# Refining a nanobody against FlgN

The target is flagellar protein FlgN from a Poribacteria bacterium: MLDKVVLDIEAQIEIADQVVEIALEQQKALDNNNLDDFIELGRERGDLIQYLNTMQNSARAGLDIVVNGDIDTITITDLEGKLAELEEKMSRIIEIDRVNQKVIYAKIGVVNPDSELSSMLGGNAHDKYNKTRDTDQEILSQTRRSKYVDSKG

The starting nanobody, numbered sequentially along its chain: EVQLVESGGGLVQPGGSLRLSCAASGFTRRIRWMAWFRQAPGKEREFVAESLGVLVINYGASVVGRFTMSRDDSKNTVYLQMNSLRAEDTAVYYCAASSSVRPDPDNIYWGQGTLVTVSS

Co-folded model of the target and the binder:
């Protein structure tokens, strides 16, 4: 079970790296005035974010089992580190998107806030994923505190 | 031009093993999705395994636990290790690849196939 949780989180890191790569490809598409490529890359990102959500649900289920078992603090620290790596990658994606959003506003303005183009950079696809990752970090933190209390004797 | 070349097929006895390979070339964008399908005579093509990267691999119910897919992105090559082979595994095995993470029929490239025969 622990091996599956680690594998699921590492798979999320791999997919997050692909989202960072696509966000950078989107930046290059804007630099080349190729909005069609930008939109297509946005659809690819959306599919990857959905896959991240699926893997995150699987990892959460395994994490709940493992933390109720005999997990040590070294393993908790390792899992916390992997989730922090995911957070760093998601933060990098958000920063790239903020830059890209400014370029898009310069090209098309703010006349149509409902445009598909503007919504692709809104970050709504990331919100659920980030909240669930933050919950996983809280579960690990609570598990660590429980072990400290139990060992205070 | 895009090419997918499968290899490793052949004749094997029940309970035996084979390893298939598929090398991809000619893609102008990163290959994000690679998969194995199979088609037995008179049957529809059946999903065997897919990868969305080195670590993200899914299997069809009929092969889970017996087949292992692996991927070497540095060579754009996927492998299918087939263990505990059964007569029902006899089929032409096809490699598939796409630069899309959720490919549809229009954006999938297919190899020529390699025949696997499981027979006494």
């Amino acid at each position: 079970m622990l091996d599956k949780v680690v594998l699921d989180i590492e798979a999320q890191i791999e997919i997050a790296d692909q989202v960072v790569e696509i966000a950078l490809e989107q930046q290059k598409a804007l630099d080349n005035n190729n909005l069609d490529d930008f939109i297509e890359l946005g659809r690819e990102r959306g599919d990857l974010i959905q896959y991240l959500n699926t893997m995150q649900n699987s990892a959460r289920a395994g994490l709940d089992i493992v933390v109720n078992g005999d997990i040590d603090t070294i393993t908790i620290t390792d899992l916390e580190g992997k989730l922090a790596e995911l957070e760093e990658k998601m933060s990098r994606i958000i920063e790239i998107d903020r830059v890209n959003q400014k370029v898009i506003y310069a090209k098309i303005g703010v006349v149509n806030p409902d445009s598909e183009l503007s919504s692709m950079l809104g970050g709504n696809a990331h919100d659920k994923y980030n909240k669930t990752r933050d919950t996983d970090q809280e579960i690990l933190s609570q598990t660590r505190r429980s072990k400290y209390v139990d060992s205070k004797g | 031009e895009v090419q997918l070349v499968e290899s490793g097929g052949g004749l094997v006895q029940p309970g035996g093993s084979l390893r298939l390979s598929c090398a991809a070339s000619g893609f102008t964008r990163r290959i994000r999705w690679m998969a194995w399908f199979r088609q037995a005579p008179g049957k529809e093509r059946e999903f065997v395994a897919e990868s969305l990267g080195v670590l993200v691999i899914n299997y069809g119910a009929s092969v889970v636990g017996r087949f292992t897919m692996s991927r070497d992105d540095s060579k754009n090559t996927v492998y299918l290790q087939m263990n505990s082979l059964r007569a029902e595994d006899t089929a032409v095995y096809y490699c598939a690849a796409s630069s899309s993470v959720r490919p549809d029929p229009d954006n999938i490239y297919w190899g020529q196939g390699t025949l696997v025969t499981v027979s006494s």

All structures and outcomes here are computed predictions, not experimental measurements.

Trial 1. S99N/S100R/V101I alters the binder's CDR3 loop, where Ser99 grazes target Glu44, Ser100 and Val101 hydrogen-bond to it, and Val101 meets Leu48. Computed binding goes down, so the starting design remains the template. No reliable pose emerges to explain why.

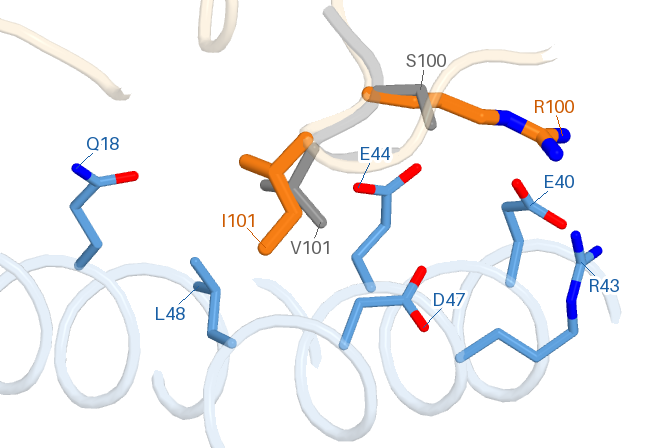
V101I and S100R overlaid on the template's pose near target Glu44 and Leu48, with old side chains gray, new ones orange and target residues blue. Throughout, dashed lines are the polar contacts of just the one model drawn; only those that persist from model to model count as bonds in the text.

Trial 2. R30Y/S99H/R102H replaces Ser99 and two arginines that form salt bridges with target Glu21 and Asp47. The variant ranks lower. Its placement is uncertain, but losing positive charge beside acidic residues may hurt.

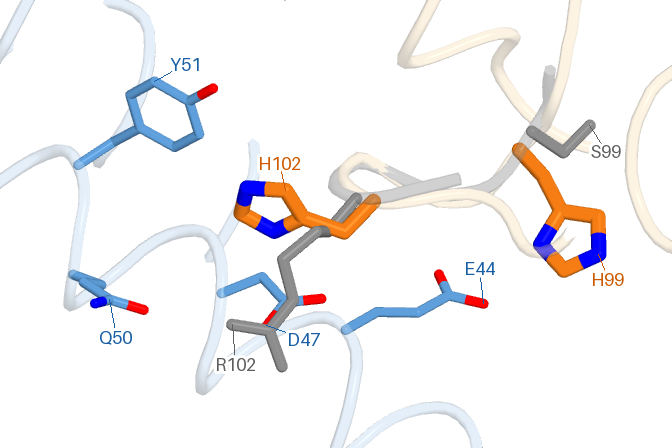
R102H and S99H near target Glu44 and Asp47.

Trial 3. G53V/P103V changes Gly53 in CDR2, which brushes target Glu14 and Gln18, and Pro103, which has no stable contact. The predicted effect is negative, with no dependable structure to suggest a cause.

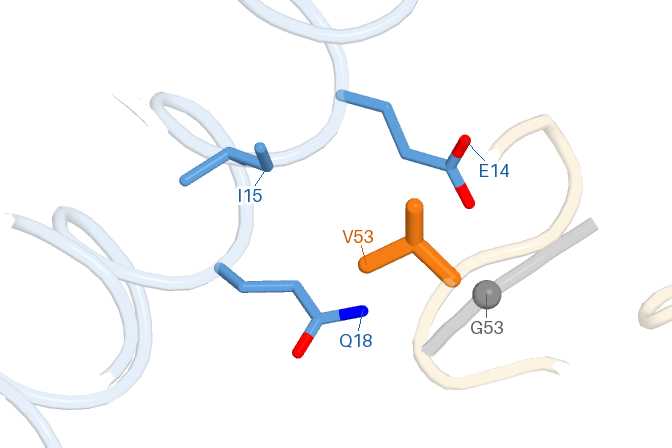
G53V beside target Glu14, Ile15 and Gln18.

Trial 4. V54A/S100R/V101I changes Val54, whose backbone bonds to target Glu14, and the two residues bonded to Glu44. This design is more likely to bind, by the model, and becomes the template. In a shifted pose, binder Arg100 forms a salt bridge with Glu40, Ile101 spreads across Glu44, Asp47, Leu48 and Tyr51, and Ala54 only skims the target. Both CDR3 replacements also appear in trial 1, so their value seems to depend on what accompanies them.

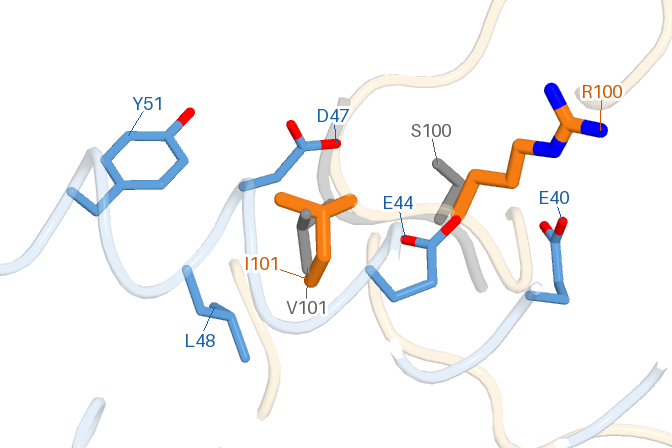
V101I and S100R with target Glu40, Glu44, Leu48 and Tyr51.

Trial 5. G53V/S99N/R102I replaces the lightly engaged Gly53 and Ser99, plus Arg102, which lies against target Asp47 and hydrogen-bonds to Gln50. Computed binding goes up, making this the template. Binder Val53 now rests on Glu14 and Ile15, Asn99 on Glu44, and Ile102 on Asp47 and Gln50. The pose moves again, giving binder Arg29 a salt bridge to Glu44. Closer packing may outweigh the polar contacts lost, though no replacement can be credited alone.

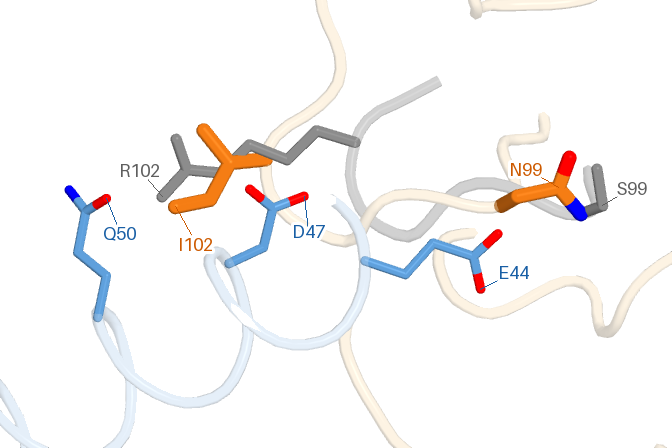
R102I and S99N with target Glu44, Asp47 and Gln50.

Trial 6. R32L/I101R changes Arg32, which touches target Gln18 and Ile22 and pairs with Glu44, and Ile101, which covers Asp47, Leu48 and Tyr51. The pair is predicted to be very harmful. No pose is trustworthy, but removing a salt bridge while putting charge on a hydrophobic patch is plausibly costly.

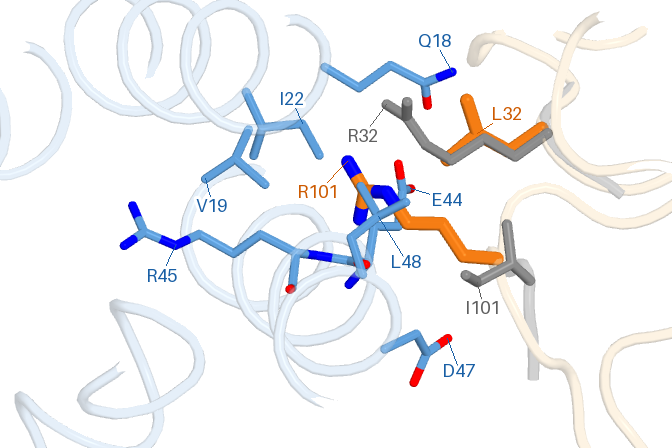
I101R and R32L overlaid on the template's pose near target Ile22, Glu44 and Leu48.

Trial 7. R29K/A54P/I102F alters Arg29, paired with target Glu40 and Glu44; Ala54, backbone-bonded to Glu14; and Ile102, against Asp47 and Gln50. It ranks far lower. Binder Lys29 keeps only the Glu40 bridge, Pro54 touches Glu14 without the bond, and Phe102 meets Asp47 and Tyr51. Lysine lacks arginine's broad, forked tip and proline has no backbone NH, either of which could matter.

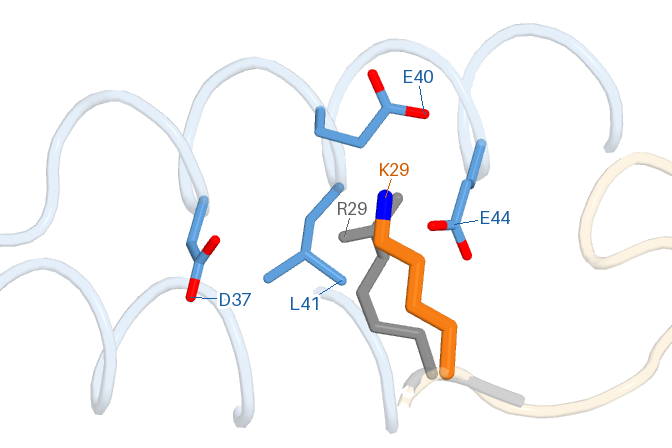
R29K near target Glu40 and Glu44.

Trial 8. R30T/R100Y/I102W replaces the arginines paired with target Glu21 and Asp47, along with the isoleucine beside Gln50. Computed binding drops sharply. The model cannot place this variant reliably, but the lost charges and added aromatic bulk are reasonable suspects.

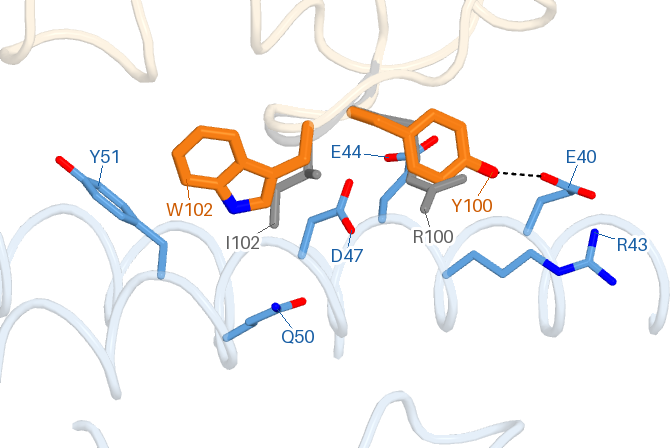
R100Y and I102W near target Arg43, Asp47 and Gln50.

Trial 9. L55P/R100V/I102V changes Leu55, which lies along target Glu10, Ala11 and Glu14, and two residues contacting Asp47. The predicted effect is strongly negative, and the pose is unresolved. Proline may disrupt the backbone bond from binder position 55 to Glu14, while valine cannot reproduce Arg100's salt bridge.

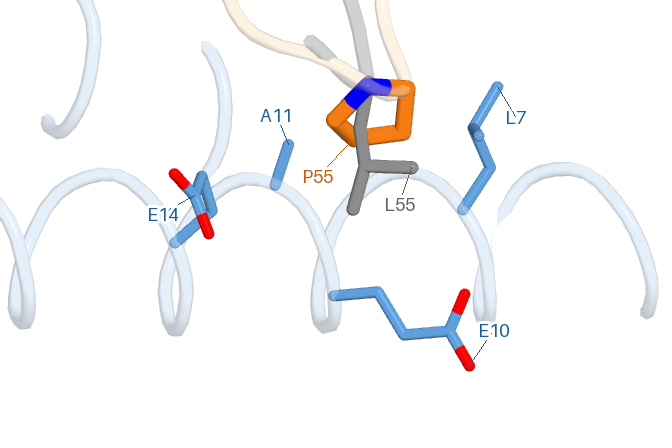
L55P beside target Glu10, Ala11 and Glu14.

Trial 10. A54F/I101V enlarges the residue bonded to target Glu14 and shortens the one on Leu48 and Tyr51. By the model, binding is much less likely. Without a credible pose, crowding by phenylalanine and thinner packing by valine remain guesses.

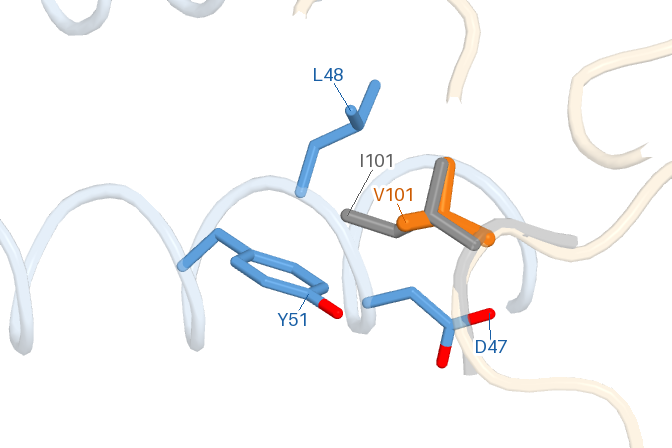
I101V with target Asp47, Leu48 and Tyr51.

Trial 11. L52M/L55I/V56F reworks CDR2, where Leu52 and Val56 touch target Tyr51 and Leu55 spans Glu10, Ala11 and Glu14. This variant ranks much lower. Binder Met52 retains Tyr51, but Ile55 keeps only Glu10, losing the Glu14 backbone bond, and Phe56 makes only glancing contacts. All three remain hydrophobic, which suggests that shape matters here.

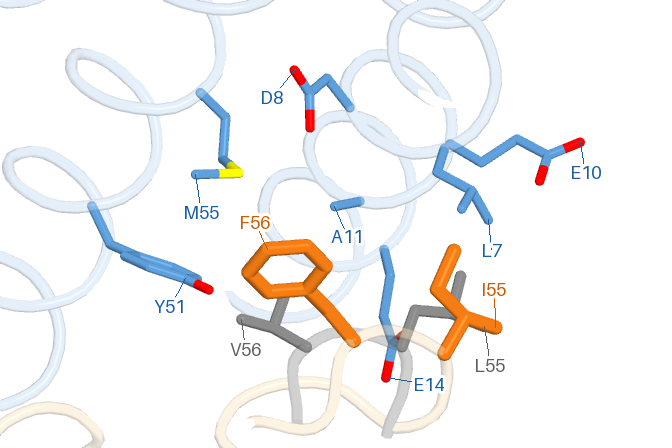
L55I and V56F near target Glu10, Glu14 and Tyr51.

Trial 12. A54V/I101V/I102R restores starting residues at positions facing target Glu14, Leu48 and Gln50, respectively. Computed binding falls. Binder Val54 keeps the backbone bond, but Val101 touches only Leu48, and Arg102 bonds to Gln50 without packing against Asp47. Reduced CDR3 packing is a likely cause.

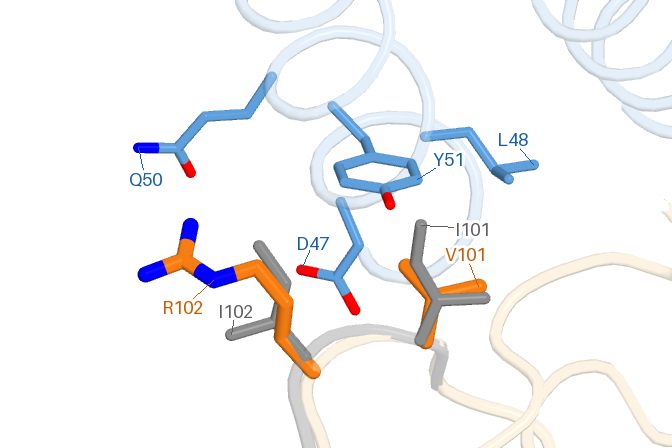
I101V and I102R with target Asp47, Leu48 and Gln50.

Trial 13. R29L/V53I/V56L replaces the arginine bridging target Glu40 and Glu44 and lengthens the valines on Ile15 and Tyr51. The combination is predicted to be highly harmful. No convincing pose results, although leucine's inability to form those salt bridges may contribute.

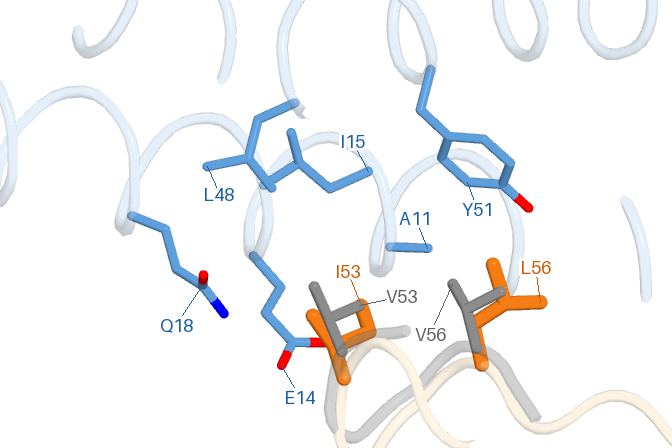
V53I and V56L overlaid on the template's pose near target Glu14, Ile15 and Tyr51.

Trial 14. R29H/V56F changes the same arginine and the valine against target Tyr51. Computed binding goes down steeply, and the geometry is uncertain. Histidine, shorter and mostly neutral, probably suits the two glutamates poorly, though phenylalanine could share the blame.

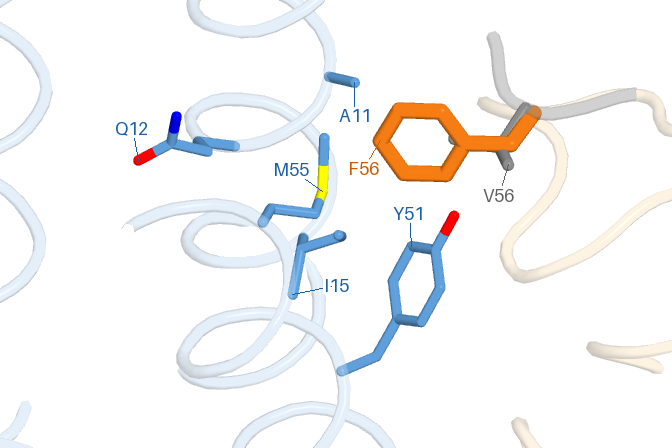
V56F overlaid on the template's pose near target Ile15, Tyr51 and Met55.

Trial 15. R29N/L55F alters the binder's links to target Glu40 and Glu44 and to the stretch around Ala11. The design is far less likely to bind, by the model. With no settled pose, lost charge and an ill-fitting ring are only possible explanations.

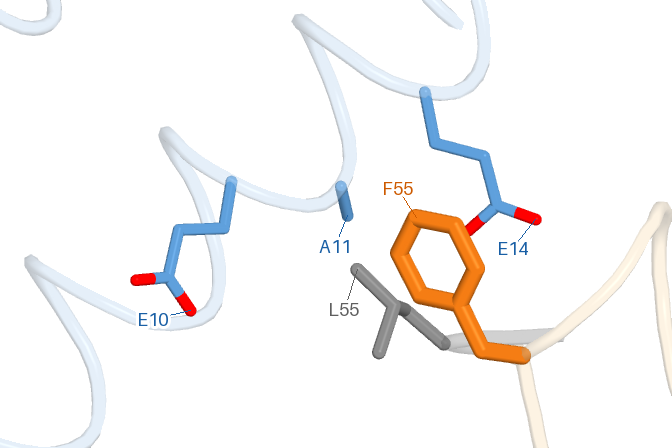
L55F overlaid on the template's pose near target Glu10, Ala11 and Glu14.

Trial 16. R29S/N99R/I102Y changes two residues contacting target Glu44 and the isoleucine on Asp47 and Gln50. The predicted effect is large and negative. Binder Arg99 pairs with Glu44 and Tyr102 keeps the old partners, but Ser29 hardly reaches the target. The pose shifts and binder Leu52 and Val53 lose their packing, so relocating the charge apparently does not compensate.

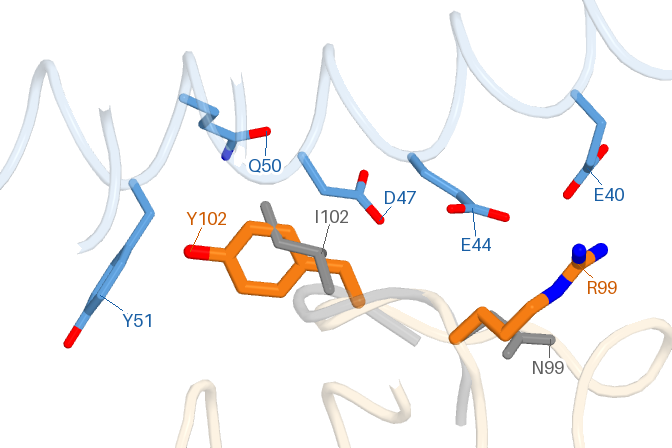
I102Y and N99R with target Glu44, Asp47 and Gln50.

Trial 17. V53G/N99S/I101V trims the side chains on target Ile15, Glu44 and Leu48 back to their starting forms. It ranks lower. Binder Val101 packs broadly in a shifted pose, but Gly53 and Ser99 make only faint contact, and Arg29 trades target Glu44 for Asp37. The larger residues may help set the binder's orientation.

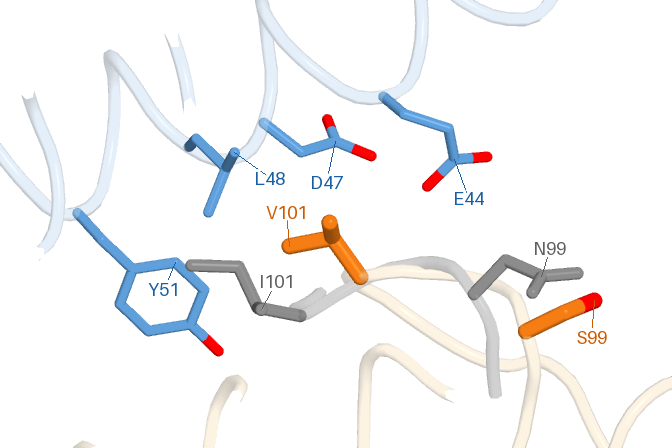
I101V and N99S with target Glu44, Leu48 and Tyr51.

Trial 18. L52P/P103V replaces Leu52, against target Tyr51, and Pro103, which has no lasting contact. The pair is predicted to be helpful and enters the template. Binder Pro52 still meets Tyr51 and Val103 finds no steady partner, so contacts do not explain the gain. Altered loop flexibility is one possibility.

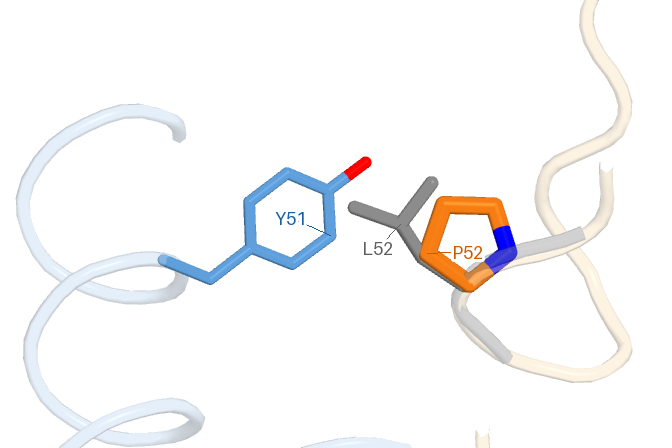
L52P beside target Tyr51.

The best design comes from trial 18 and carries L52P/G53V/V54A/S99N/S100R/V101I/R102I/P103V. It ranks far higher than the start, with moderate confidence in its predicted interface.

Its sequence: EVQLVESGGGLVQPGGSLRLSCAASGFTRRIRWMAWFRQAPGKEREFVAESPVALVINYGASVVGRFTMSRDDSKNTVYLQMNSLRAEDTAVYYCAASNRIIVDPDNIYWGQGTLVTVSS

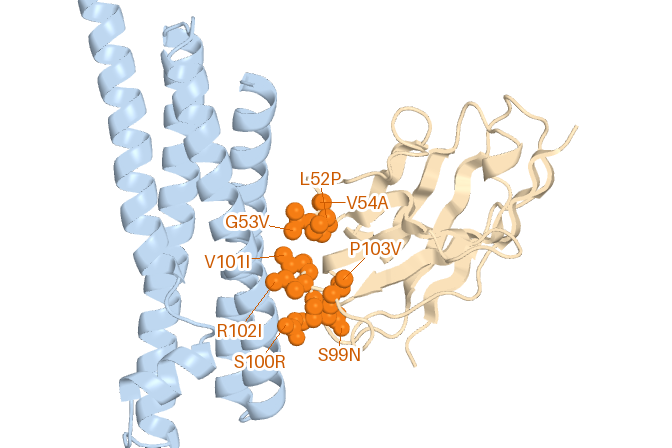
The final complex, with the target pale blue, the binder pale orange and replaced side chains as orange spheres.

Against these acidic helices, the predictions favor arginine at binder positions 29, 30, 32 and 100, which together pair with target Glu21, Glu40, Glu44 and Asp47. Every variant lacking one ranks lower, though each also carries other replacements.

They also favor closely fitted aliphatic side chains: binder Val53 on target Glu14 and Ile15, Leu55 along Glu10 and Ala11, Ile101 on Leu48 and Tyr51, and Ile102 on Asp47 and Gln50. A small Ala54 joins Leu55 in backbone bonding to target Glu14, while Pro52, introduced together with Val103, rests on Tyr51. The predictions argue against combinations that remove those arginines, shorten Ile101, put proline at binder positions 54 or 55, or add aromatic bulk at 54, 55, 56 or 102.